Scientist: The target is the bacterial ribonuclease VapC: MRNIVADTGPLVALFYRRDRDHARVRAFLRDTPCVLATTWLVATETWHLLPAAARLQWMRWIVNGGVAVFELAPEDPRAMLALLERHRDRPMDLADASLLVLADRLGVHEILTLDRADFDTYRLPGGTPFVQVL

The starting minibinder is: NNNKLTYKDFLNAMYHHLSLAKEILVGDGDDDTEKYIKIIEEFLKELKKRSEKTYKKALKVLEKLKKGEISAEEALKRILKIIKEALKQ

All structures and binding outcomes here are computed predictions, not measurements.

Is the target predicted to be bound less tightly after the binder swaps Asn12→His + Glu23→Met?

Colleague: Yes, far less tightly. His12 adds a hydrogen bond to target Asn64's backbone, but neutral Met23 gives up the salt bridge to target Arg26. That loss may outweigh the gain.

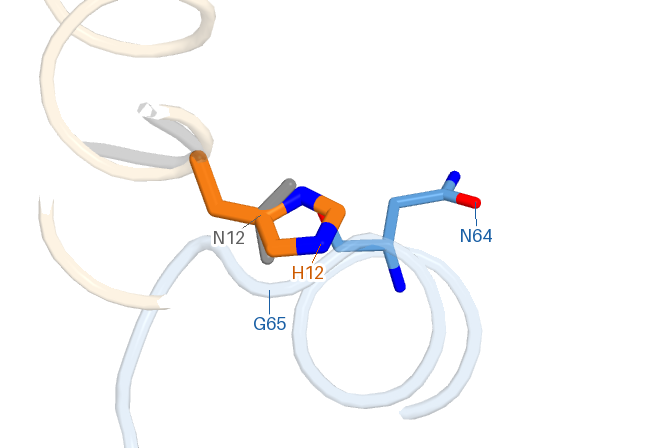
Asn12→His beside target Asn64 and Gly65, with the old side chain gray, the new one orange and target residues blue. In every panel, a dashed line is a polar contact in that particular model; the discussion ignores those that don't recur across predictions.

Scientist: Does Asp9→Ser + Ile24→Arg compromise predicted recognition?

Colleague: Yes, severely, and no reliable pose emerges. Asp9 only grazed the target, whereas Ile24, on the binder's first helix, lay against target Arg26 and Arg30. Another positive charge there might be repelled.

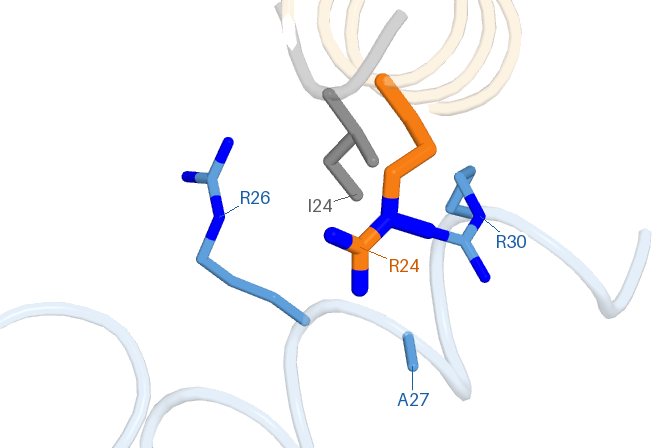
Ile24→Arg near target Arg26, Ala27 and Arg30.

Scientist: Does the Asn2→Tyr + His16→Leu variant lose predicted affinity?

Colleague: Yes, a great deal. Binder position 2 stays peripheral. Leu16 still meets target Trp61 and Gly66, but its side chain cannot replace histidine's hydrogen bond to target Asn64's backbone, which may contribute.

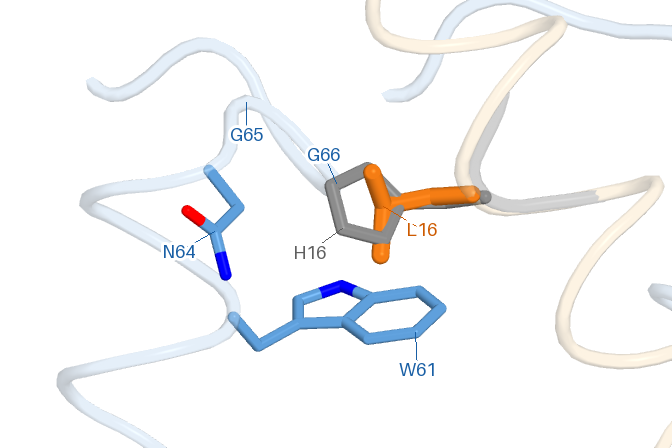
His16→Leu among target Trp61, Asn64, Gly65 and Gly66.

Scientist: Is Asp9→Ala + His17→Phe a predicted upgrade?

Colleague: No, a steep downgrade, with no dependable pose. His17 hydrogen-bonded to the backbone of target Leu29 and Thr32. Phenylalanine's larger ring may fit poorly there, though Ala9 could share the blame.

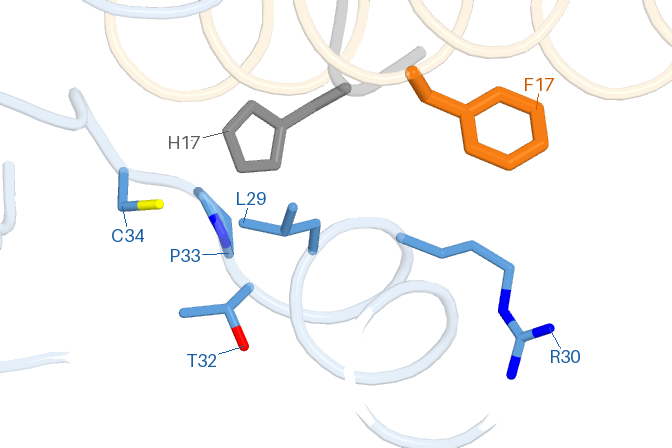
His17→Phe near target Leu29, Thr32 and Cys34.

Scientist: What is the expected effect of Leu20→Ala + Ala21→Pro?

Colleague: Much weaker binding, and again an uncertain pose. Alanine offers little to replace Leu20's packing against target Arg26 and Leu29, and proline probably disrupts the first helix.

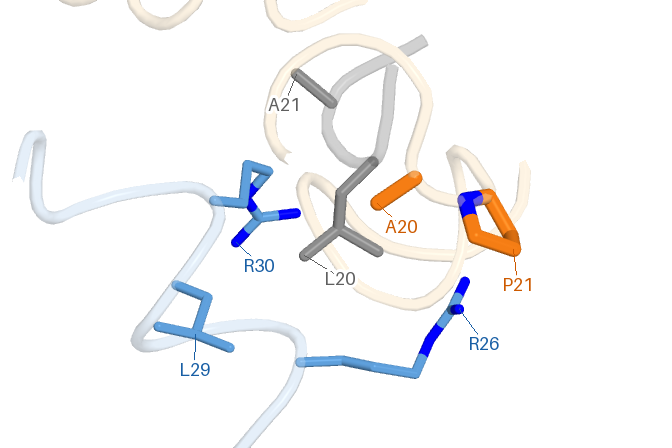
Leu20→Ala + Ala21→Pro laid onto the earlier pose, by target Arg26, Leu29 and Arg30.

Scientist: Is modelled binding less tight after Ile24→Val + Asp30→Asn?

Colleague: Yes, less tight. The shorter Val24 keeps target Arg30 but no longer reaches Arg26, and binder Ile39 loses its contact with Arg30. Thinner packing may be responsible. Neither residue at binder position 30 makes a lasting contact.

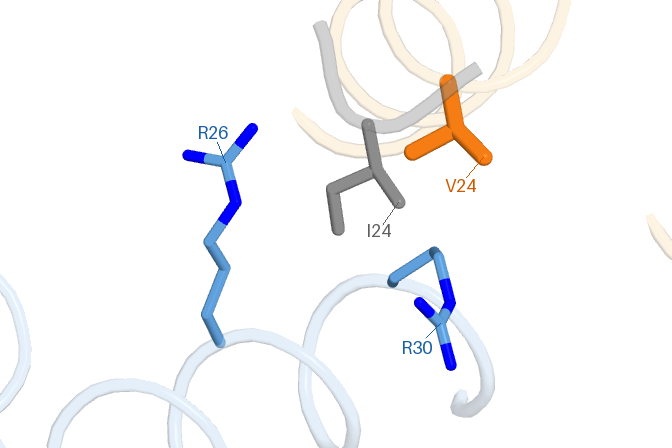
Ile24→Val beside target Arg26 and Arg30.

Scientist: Does Ala13→Tyr + His16→Asn compromise predicted recognition?

Colleague: Yes, badly. Tyr13 touches more of the target around Val35, but Asn16 lacks the hydrogen bond to target Asn64, and binder His17 loses its bond to target Thr32. The bulky tyrosine may unsettle the helix's fit.

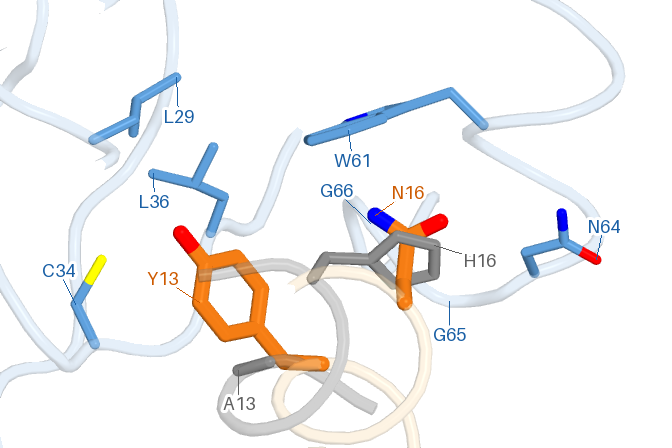
Ala13→Tyr + His16→Asn near target Cys34, Leu36, Trp61 and Asn64.

Scientist: Does the Asn3→Gly + Lys35→Arg variant lose predicted affinity?

Colleague: No, it gains affinity and becomes the working design. Gly3, in the binder's opening loop, merely brushes target Arg105, where asparagine packed. Arg35, on the second helix, remains near the like charge of target Arg30, but now packs against it and forms a salt bridge with target Asp31. That pairing plausibly helps.

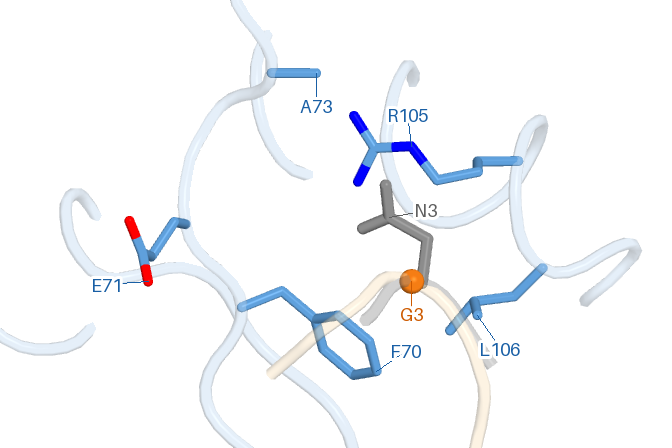
Asn3→Gly near target Phe70, Arg105 and Leu106.

Scientist: Is Asn1→Met + Ile24→Leu a predicted upgrade on that working design?

Colleague: No, a downgrade. Binder Met1 extends beyond target Phe70 to Leu72, Leu102 and others, while Leu24 retains both target arginines. The contacts don't explain the decline.

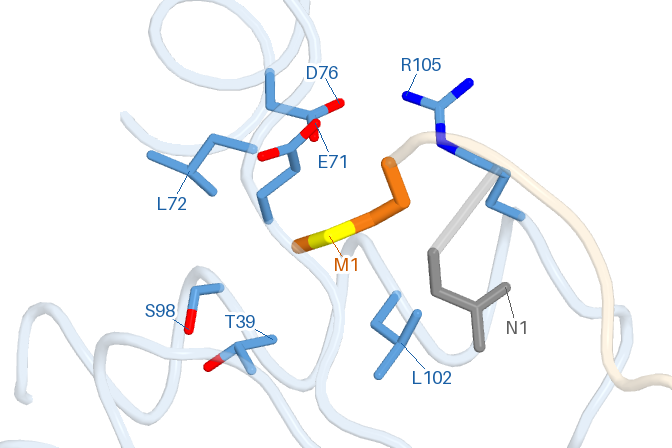
Asn1→Met near target Leu72, Asp76 and Leu102, with the old binder laid onto the new pose.

Scientist: What is the expected effect of His17→Leu + Phe43→Trp?

Colleague: Stronger binding, so both swaps join the working design. Leu17 gives up histidine's backbone hydrogen bonds, keeps target Leu29 and adds Cys34 and Trp61. This largely hydrophobic patch seems to suit a flexible aliphatic side chain. Trp43 covers target Met1 and Pro33 as phenylalanine did, and either swap could supply the gain.

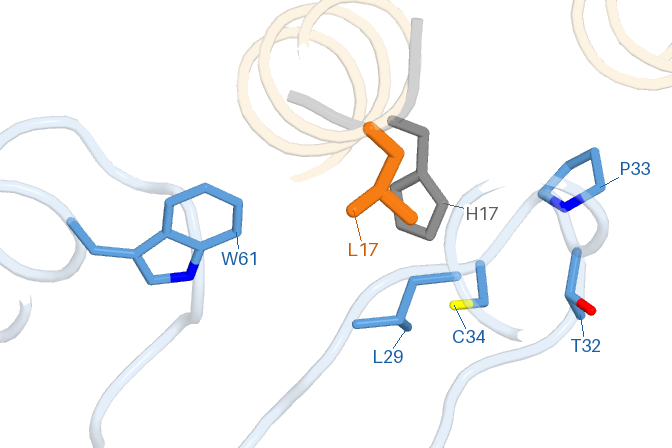
His17→Leu among target Leu29, Cys34 and Trp61.

Scientist: Is modelled binding less tight after Ala13→Met + Asp30→Glu?

Colleague: Yes, much less, and the binder sits differently. Met13 meets target Met1 instead of Val35. Binder Asp30 has a salt bridge to target Arg30 in the working design, which Glu30 lacks. As with tyrosine, position 13 may be short of room.

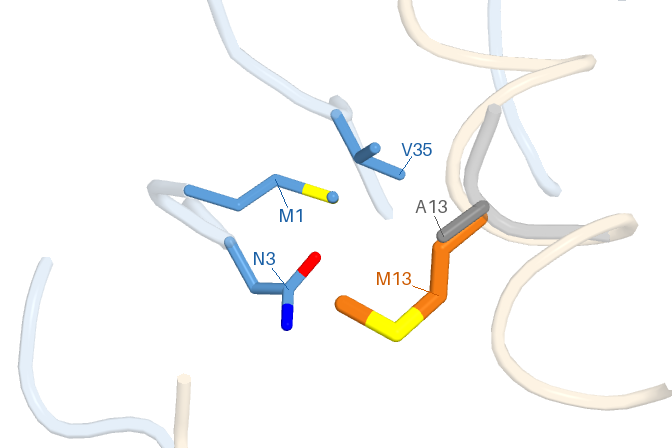
Ala13→Met near target Met1, Asn3 and Val35, with the old binder laid onto the new pose.

Scientist: Does Ala21→Glu + Ile24→Trp compromise predicted recognition?

Colleague: Yes, heavily. Glu21 gains a salt bridge to target Arg30, and Trp24 reaches target Leu29. However, binder Leu20 shifts from target Arg26 and Leu29 to Trp61, which binder Leu17 loses. The large ring may be displacing its neighbors.

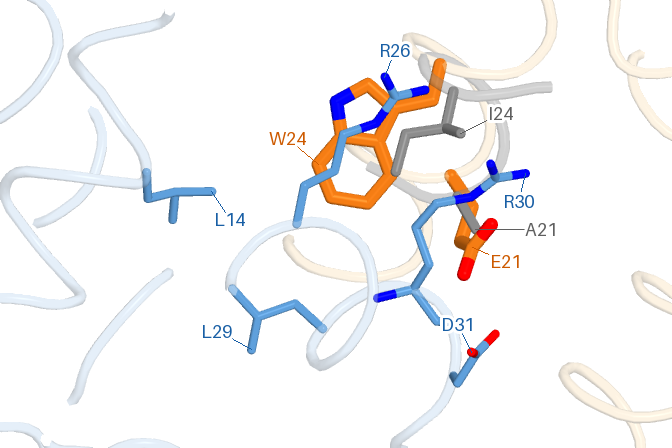
Ala21→Glu + Ile24→Trp by target Arg26, Leu29 and Arg30.

Scientist: Does the Gly27→Glu + Glu42→Gly variant lose predicted affinity?

Colleague: No, it gains, and both swaps are carried forward. Gly27 had no lasting contact, whereas Glu27 joins binder Glu23 in pairing with target Arg26. Gly42 nearly relinquishes target Pro33, while binder Trp43 picks up target Cys34. The added salt bridge is a plausible cause, though it isn't tested alone.

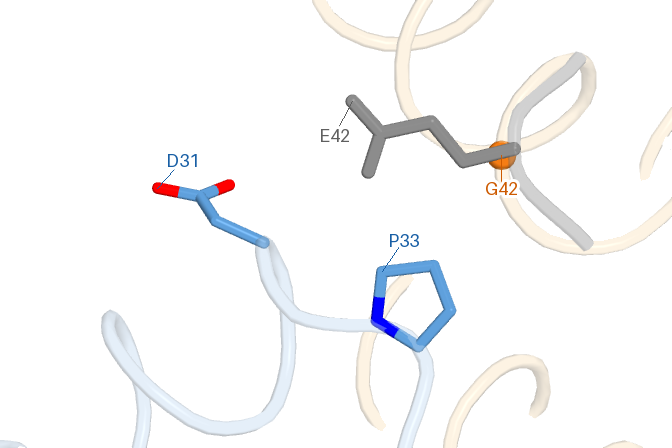
Glu42→Gly near target Asp31 and Pro33.

Scientist: Is Leu20→Val + Glu46→Thr a predicted upgrade?

Colleague: No, a sideways move, so the working design stands. Val20 trades target Arg26 and Leu29 for Trp61. Thr46 still touches target Met1, without glutamate's hydrogen bond to its backbone. New packing by binder Leu5 and Phe10 may compensate.

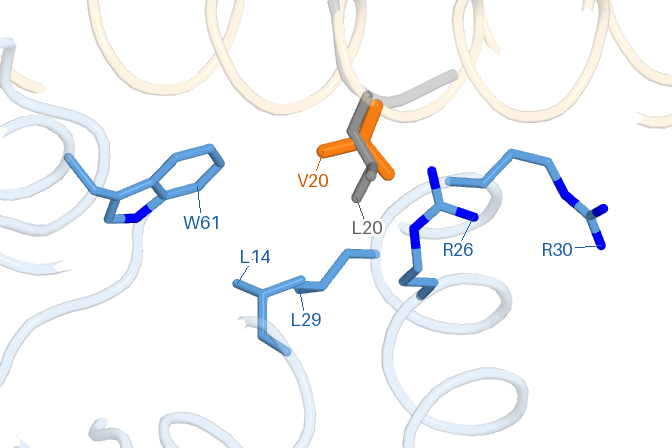
Leu20→Val near target Arg26, Leu29 and Trp61.

Scientist: What is the expected effect of Leu20→Tyr + Glu27→Ile?

Colleague: Much weaker binding. Tyr20 rests on target Leu29 and Trp61, leaving Arg26. Ile27 cannot form a salt bridge, and binder Glu23 loses its own too. Leaving target Arg26 without either acidic partner probably hurts.

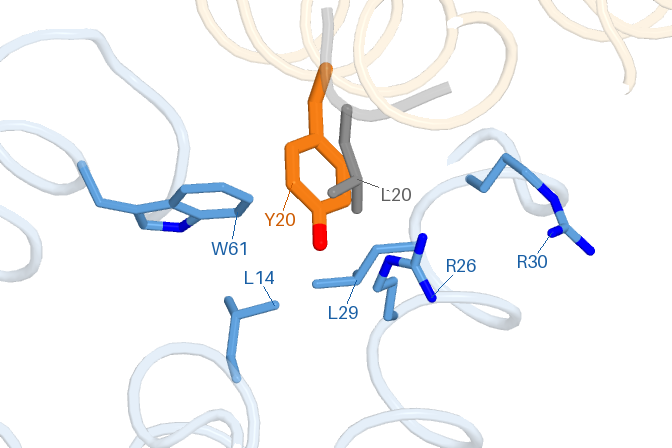
Leu20→Tyr among target Arg26, Leu29 and Trp61.

Scientist: Is modelled binding less tight after Asn2→Ser + Arg35→Thr?

Colleague: Yes, less tight. Ser2 loses only a glancing touch on target Phe70. Short, neutral Thr35 reaches neither target Arg30 nor Asp31, and binder Glu23's salt bridge also disappears. Arginine's length and charge seem useful here.

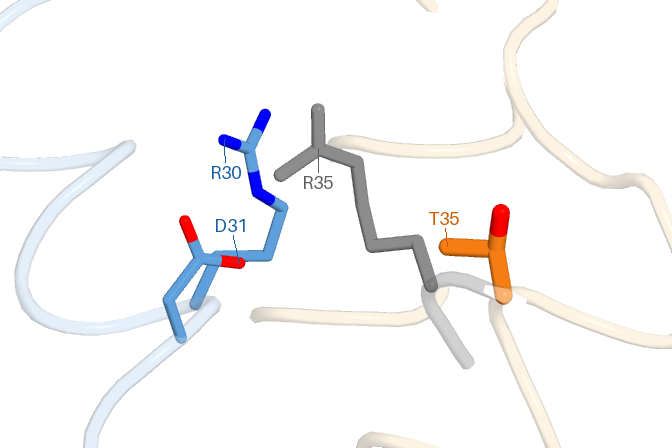
Arg35→Thr beside target Arg30 and Asp31.

Scientist: Which design is best overall?

Colleague: The one carrying Asn3→Gly + Lys35→Arg + His17→Leu + Phe43→Trp + Gly27→Glu + Glu42→Gly. It is predicted to bind far better than the start, with a confidently modelled interface.

Its sequence is: NNGKLTYKDFLNAMYHLLSLAKEILVEDGDDDTERYIKIIEGWLKELKKRSEKTYKKALKVLEKLKKGEISAEEALKRILKIIKEALKQ

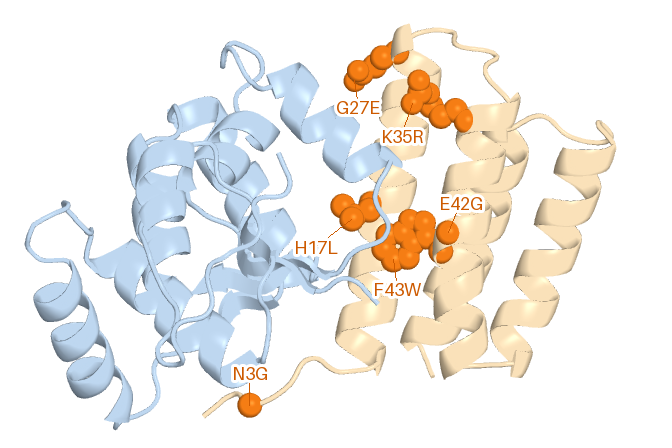
The final complex, with the target pale blue, the binder pale orange and side chains that differ from the start as orange spheres.

Scientist: What does this target want from a binder?

Colleague: The swaps come in pairs, so each preference is an inference. On the binder's first helix, the predictions favor small Ala13 against target Val35, His16 by target Trp61 and Asn64, and aliphatic Leu17 and Leu20 around target Leu29, with valine tolerated at 20. They favor Ile24 across target Arg26 and Arg30, and the acids Glu23 and Glu27 facing Arg26.

On the second helix, they favor long, positive Arg35 toward target Asp31 and aromatic Trp43 over target Met1, Pro33 and Cys34. Binder Leu5 and Phe10 add hydrophobic packing, though neither is varied.

They argue against bulk at binder position 13, large rings at 17, 20 or 24, positive charge at 24, proline within the first helix, and removing the acids that pair with target Arg26.